Biochemist: The site on this (2Fe-2S)-binding protein from the Terrabacteria group mixes greasy side chains, charged groups and backbone from strands and loops. How does a helical minibinder cover the hydrophobic parts while satisfying the polar ones?

The target is: MPGQPQEYHVGHISEFPANSHKVVKVAGRSIGIFHIKGQWYGLPNICPHQLGPLCEARELTGTIVATKETNWQRQWAYEGEVVRCPWHGLEFHVPTGQCLALPGIRLRCYKVIIDGEQVRVRL

The 64-residue starting binder is: QDWDEIIARALLVMKGRLPATKDNLREAIRIFDAFLLNAPPDLRRKYVFQVQFYSRVARERLAQ

A model of the two together, with the target as the first chain:
Amino acid sequence: MPGQPQEYHVGHISEFPANSHKVVKVAGRSIGIFHIKGQWYGLPNICPHQLGPLCEARELTGTIVATKETNWQRQWAYEGEVVRCPWHGLEFHVPTGQCLALPGIRLRCYKVIIDGEQVRVRL
Amino acid sequence: QDWDEIIARALLVMKGRLPATKDNLREAIRIFDAFLLNAPPDLRRKYVFQVQFYSRVARERLAQ
């Protein structure tokens, strides 16, 4: 571990309404803080493809899937849990950091901690 | 590269106009991955969501 604290205050809980996300700058890094479906997630605001500002997407979405389990019928999935890079449209599942189309690409996830009314992130 | 022609062939496999053999599925995945990583912005905007969807479907079918 570096000699600096691992957890950083990023704001008051009221700054992060339910089903929203916000980019914060902490310890020299641009981090997306996501408050979705009662859970909190932190992702780097850098799409690994060409470094686009991933978490500056205005809205979260879902995506269309078709699997053996859906009898190859198109179904809408992951509603409210997908961020699309504004530059090139690559889709990432926010809870896991997984690029949905490229299995070898996964974002580093940062733990978001709610401490009373404080939102903190562990880098 | 002529991404329209390359993508069209892979899409024919995914849309059932060419056989979905394991070899064809592997080739479609290779083409779709290359597209997602390397295609010019104009063509990426045209195909990016379709290619992402079919890349996932091809992988699901190949795993069967």

Structural biologist: It approaches mainly with helix 3, supported by helix 2. None of these binders has been made or assayed; all structures and binding effects are predictions. Each design is compared with the reference, the best so far, and replacements are always in the binder.

Biochemist: What do E60A and R61S do, near the end of helix 3?

Structural biologist: They are predicted to be harmless, and the reference stays. Both original side chains lie against target W72, and E60 also reaches target T67. A60 keeps only the tryptophan contact and S61 merely grazes it, so these long side chains seem dispensable.

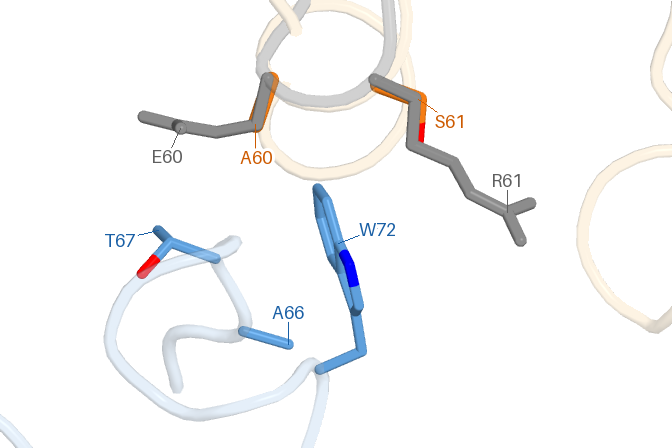
E60A and R61S near target T67 and W72, with old side chains gray, new ones orange and target residues blue. Throughout, dashed lines are the polar contacts of just the one model drawn; the text goes by what most predictions agree on, which may be fewer bonds.

Biochemist: And R44Y, F49R and R61M, all in helix 3?

Structural biologist: A large predicted gain, making this the reference. Y44 gives up the arginine's hydrogen bond to target H49 but rests against both H49 and H88, and an aromatic ring may suit those histidines. M61 keeps the contact with target W72. Less attractively, R49 puts a positive charge beside target R84, and binder L37 loses its backbone hydrogen bond to target H49. No single replacement can claim the credit.

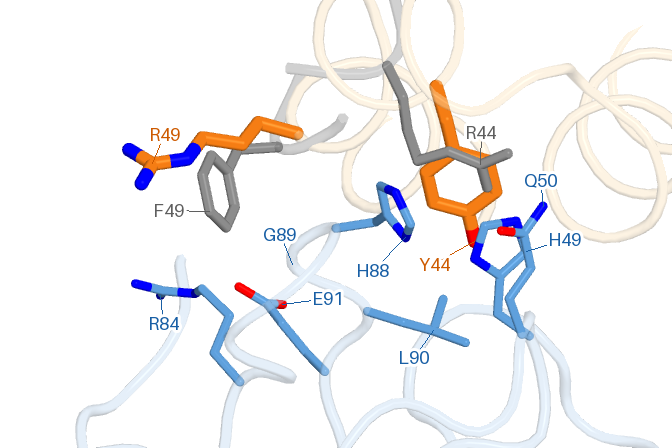
R44Y and F49R with target H49, R84 and H88.

Biochemist: What about shortening two polar side chains in mid-helix 3, with Q52N and R56T?

Structural biologist: The modelled interface deteriorates sharply. Q52 hydrogen-bonds to the backbone of target G89 and E91, whereas N52 keeps only the G89 bond. R56 forms a salt bridge with target E91 and hydrogen-bonds to T63 and the I64 backbone; T56 loses all of that. Reach probably matters here.

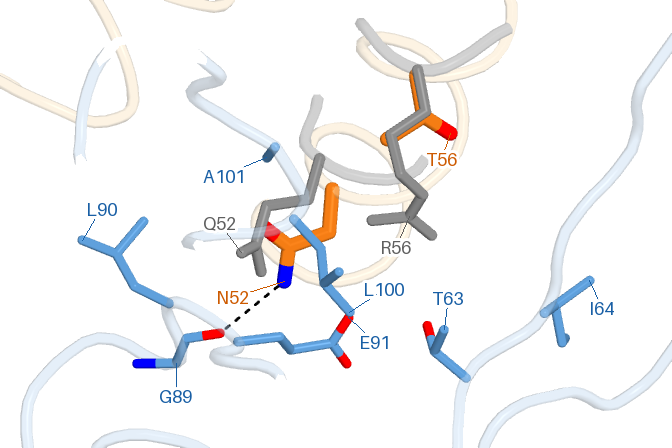
Q52N and R56T with target T63, I64, G89 and E91.

Biochemist: How does Y44E with Q52F fare?

Structural biologist: It is predicted to be very harmful. No reliable binding arrangement emerges, so the new contacts are unknown. Chemically, glutamate removes the ring beside the target histidines, and phenylalanine cannot reproduce the hydrogen bonds of Q52.

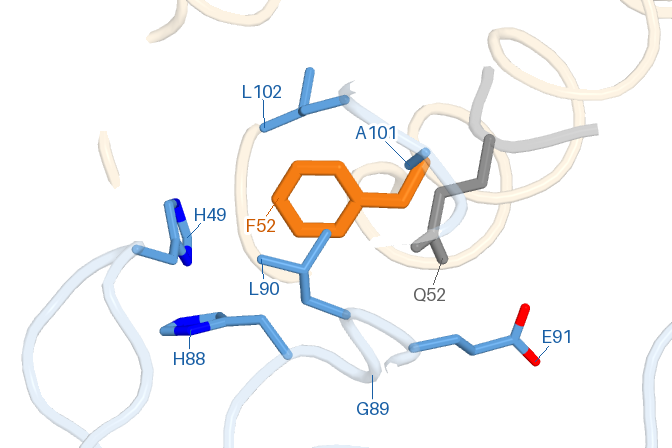
Q52F with target G89, L90, E91 and A101.

Biochemist: Take P41A, Q52D and M61Q, spread along helix 3.

Structural biologist: A large predicted loss, with the binder's placement uncertain. P41 normally touches target H88, and M61 touches target W72. I suspect D52, which is short, lacks an amide donor and would bring negative charge near target E91, but it is not isolated.

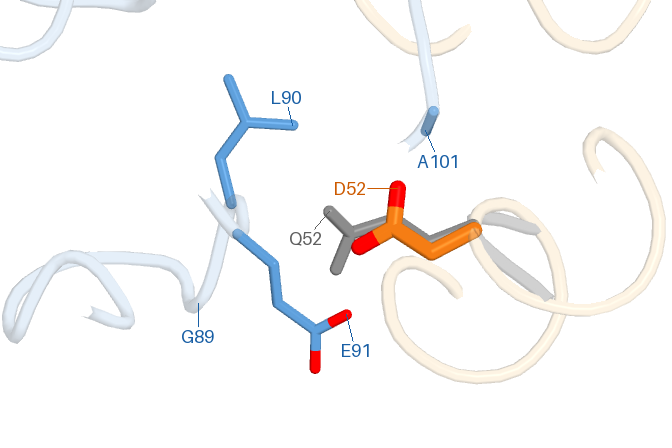
Q52D laid onto the earlier design's pose, with target G89, L90, E91 and A101.

Biochemist: What happens with L36N in helix 2 and P41F?

Structural biologist: The modelled interaction gets much weaker, and no dependable complex is found. Asparagine would put a polar group where L36 meets the hydrophobic target L102. Phenylalanine swaps a compact proline near target H88 for a bulky ring. Either could be responsible.

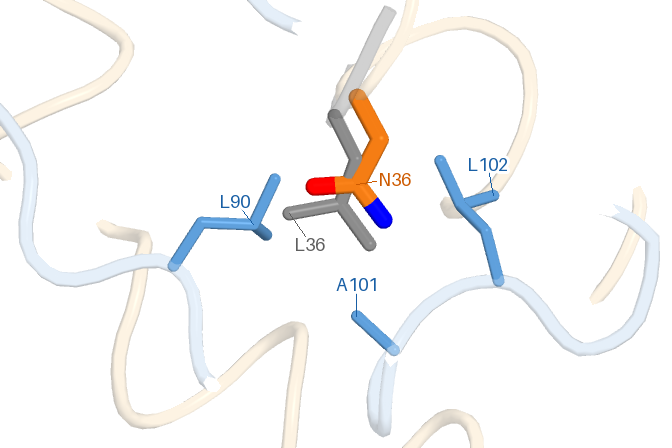
L36N with target L90, A101 and L102.

Biochemist: And D42G with R49L, both in helix 3?

Structural biologist: The modelled interface improves, and both enter the reference. L49 lies against target R84 without the like-charge pairing, while position 42 makes no lasting target contact before or after. Binder L36 also gains contact with target L90 and a backbone hydrogen bond to target H49. Charge relief is a possible explanation, but this pair cannot establish it.

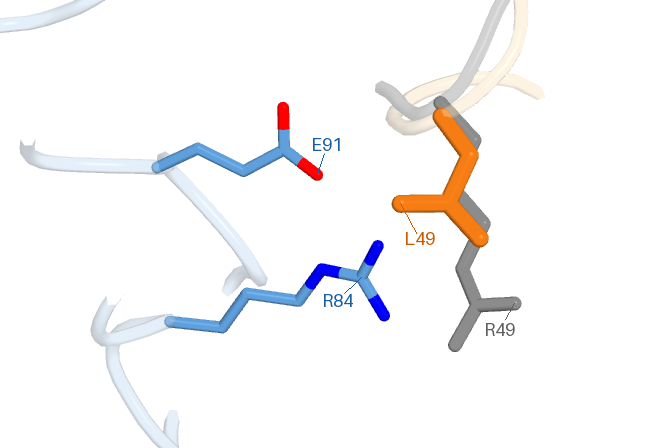
R49L with target R84 and E91.

Biochemist: What about two aromatics, D33W in helix 2 and L49F?

Structural biologist: The predicted effect is negative. W33 keeps the contact with target L102, adds P103 and hydrogen-bonds to the A101 backbone. F49 touches target G89 as well as R84. These richer contacts do not explain the loss.

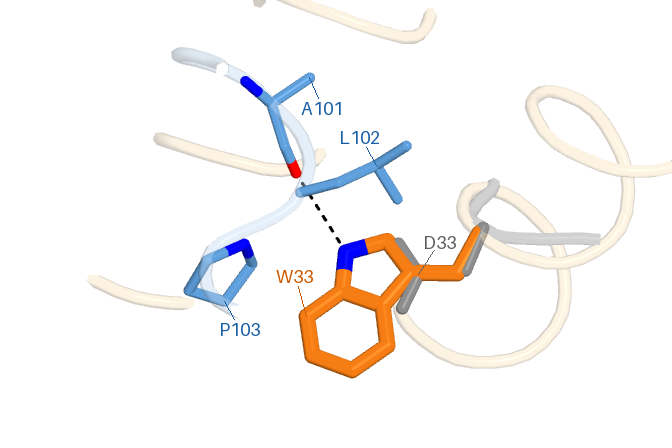
D33W with target A101, L102 and P103.

Biochemist: How about L36K, F53W and R56Q, across helices 2 and 3?

Structural biologist: Together they give a severe predicted loss, and the binder has no trustworthy placement. Lysine would bring charge to target L90 and L102. Tryptophan may be too large where F53 sits against target I64, V65, A66 and R74, and glutamine cannot form the salt bridge with target E91.

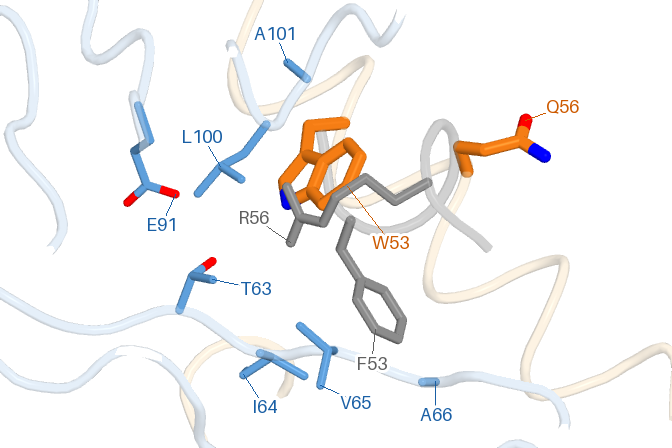
F53W and R56Q with target T63, I64, V65, A66 and E91.

Biochemist: What comes of Y44T with R56M?

Structural biologist: The modelled interaction weakens greatly. In this reference Y44 both touches and hydrogen-bonds to target H49, but T44 reaches only H88. M56 preserves the arginine's contact with target L100 while losing its hydrogen bonds and salt bridge. That suggests length alone is insufficient at 56, although the lost tyrosine may contribute.

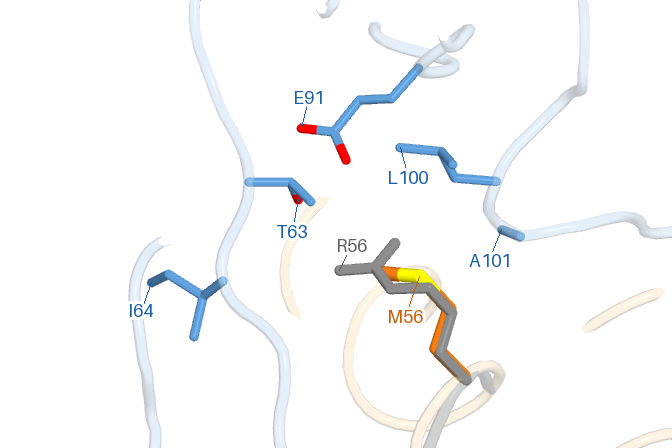
R56M with target T63, I64, E91 and L100.

Biochemist: Suppose helix 3 takes V48Y and M61F.

Structural biologist: That is predicted to be strongly harmful. V48 only skims target H88, G89 and L90, while Y48 presses against H88 and G89. F61 still meets target W72, but binder Q64 loses its contacts with target K68 and W72. The added bulk may shift how the helix sits.

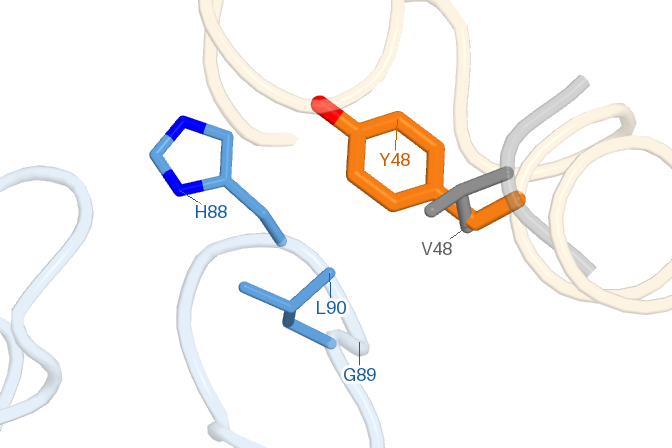
V48Y with target H88, G89 and L90.

Biochemist: And D33L combined with L49F?

Structural biologist: The predicted effect is strongly negative. L33 hardly reaches target L102, which D33 contacts. Binder L37 loses L102 too, and binder L36 loses target L90, so helix 2 seems less well seated. F49 again touches target R84 and G89. Both designs that introduce it lose, but both also replace D33.

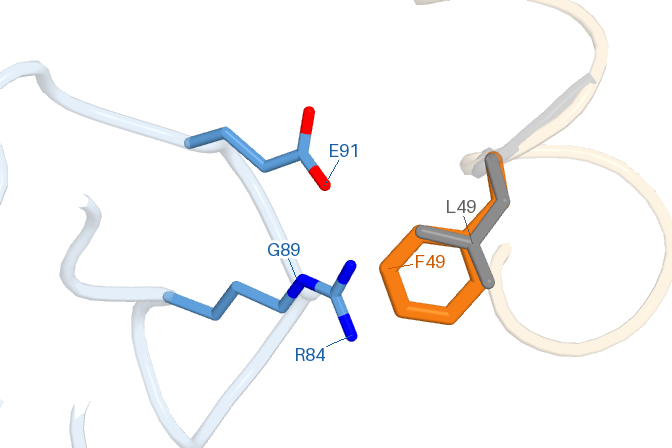
L49F with target R84, G89 and E91.

Biochemist: What of V48T, with Q64K at the binder's tail?

Structural biologist: This pair is predicted to be harmful. T48 gains a hydrogen bond to the backbone of target H88. However, Q64 lies along target K68 and W72, while K64 only brushes K68. Repulsion between the lysines might outweigh the new bond.

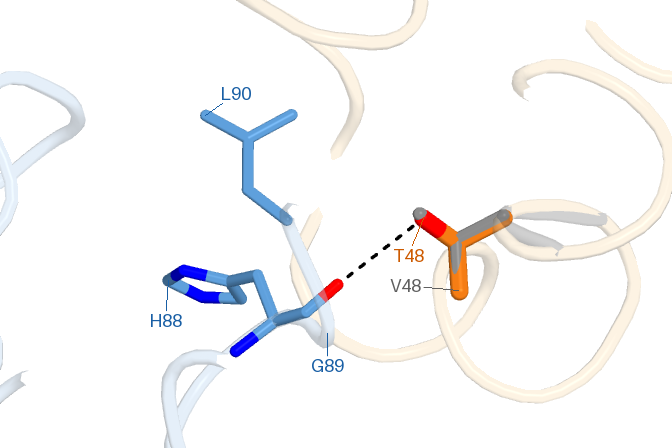
V48T with target H88, G89 and L90.

Biochemist: How do P41A, F53K and V57Y turn out in helix 3?

Structural biologist: The modelled interface deteriorates badly, leaving no credible binding geometry. Lysine replaces the F53 ring on a largely hydrophobic patch and would put positive charge near target R74. Tyrosine adds bulk where V57 lightly touches target A66 and W72, and P41 has only a faint contact with target H88. F53K is my main suspect, though only by inference.

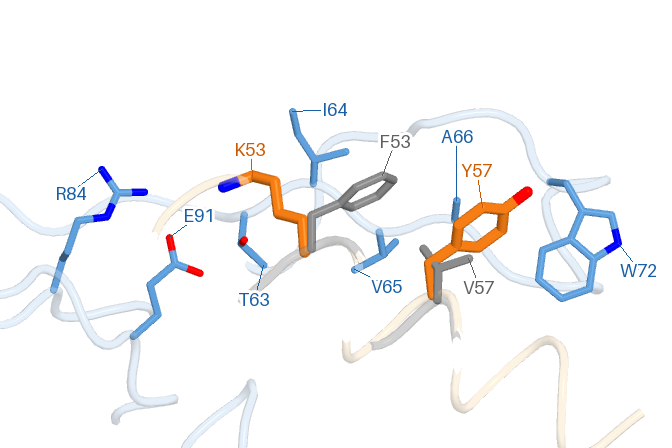
F53K and V57Y with target I64, V65, A66 and W72.

Biochemist: What about L49K and E60Y?

Structural biologist: A predicted loss. K49 places positive charge near target R84. Y60 keeps the contacts with target T67 and W72 and removes a negative charge near target E69. One like-charge pairing goes as another arrives, so the cause is unclear.

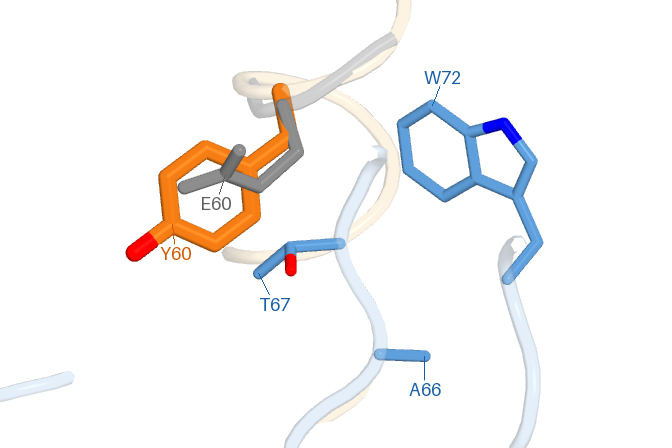
E60Y with target A66, T67 and W72.

Biochemist: And Y44F with Y54L, both in helix 3?

Structural biologist: The modelled interaction gets weaker. F44 still lies against target H49 and H88 but, lacking the hydroxyl, cannot hydrogen-bond to H49. L54 loses the tyrosine's hydrogen bond to target R74. Binder L36 also loses its links to target H49 and L90. Either missing hydroxyl could matter.

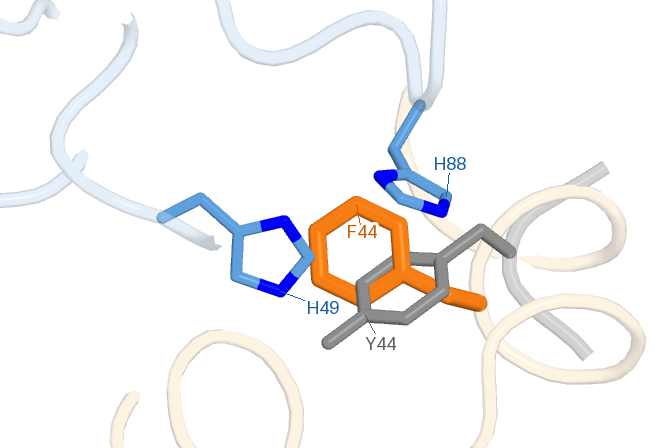
Y44F with target H49 and H88.

Biochemist: What do L11E in helix 1 and L49R do?

Structural biologist: They are predicted to be helpful, and this becomes the reference. Position 11 makes no persistent target contact with either residue, and R49 returns a positive charge beside target R84. Binder L37 regains its backbone hydrogen bond to target H49, while binder Y54 loses its bond to target R74. The contacts do not clearly explain the gain. Since exchanges in both directions at 49 accompany improvements, simple charge repulsion cannot account for that position.

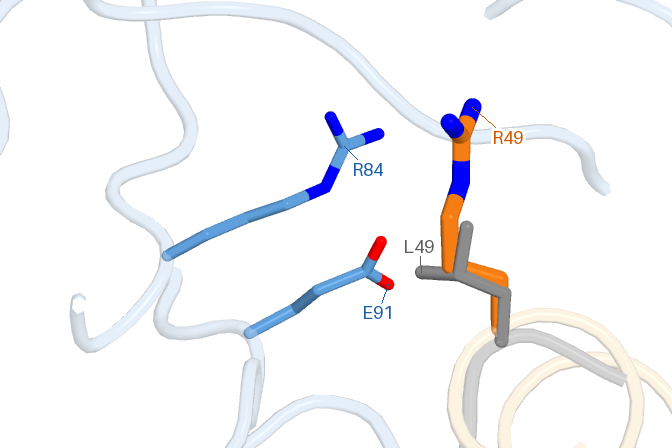
L49R with target R84 and E91.

Biochemist: Which design is best overall?

Structural biologist: That one, with a large predicted gain over the start and a confidently modelled interface. It carries L11E, D42G, R44Y, F49R and R61M.

Its sequence is: QDWDEIIARAELVMKGRLPATKDNLREAIRIFDAFLLNAPPGLYRKYVRQVQFYSRVAREMLAQ

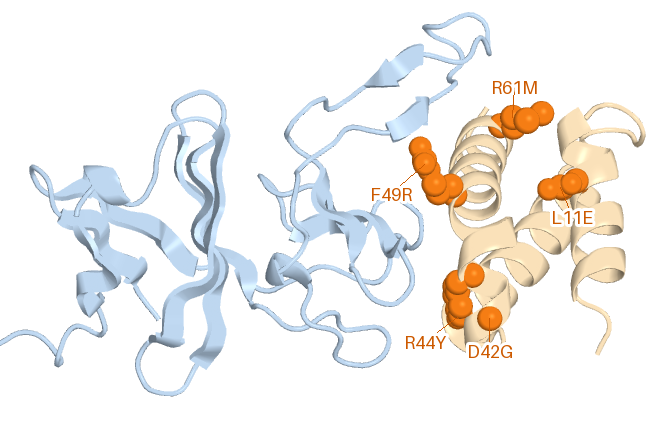
The final complex, with the target pale blue, the binder pale orange and side chains that differ from the start as orange spheres.

Biochemist: So what does this target want from a binder?

Structural biologist: The predictions favor keeping the center of helix 3: glutamine at 52 to hydrogen-bond to the backbone of target G89 and E91, phenylalanine at 53 against target I64, V65 and A66, and arginine at 56 to pair with target E91. Every design replacing one of these suffers a large predicted loss, though always alongside other replacements. Binder S55 and R59, never varied, hydrogen-bond to the backbone of target A101.

Around that center, the predictions favor tyrosine at 44 beside the target histidines, leucines at 36 and 37 against target L102, and retaining D33, V48 and Q64. Position 49 accepts leucine or arginine, and 60 and 61 tolerate small residues. They argue against shortening or removing the polar groups at 52 and 56, putting polar or charged side chains at 36 or 53, and adding aromatic bulk merely to make more contacts.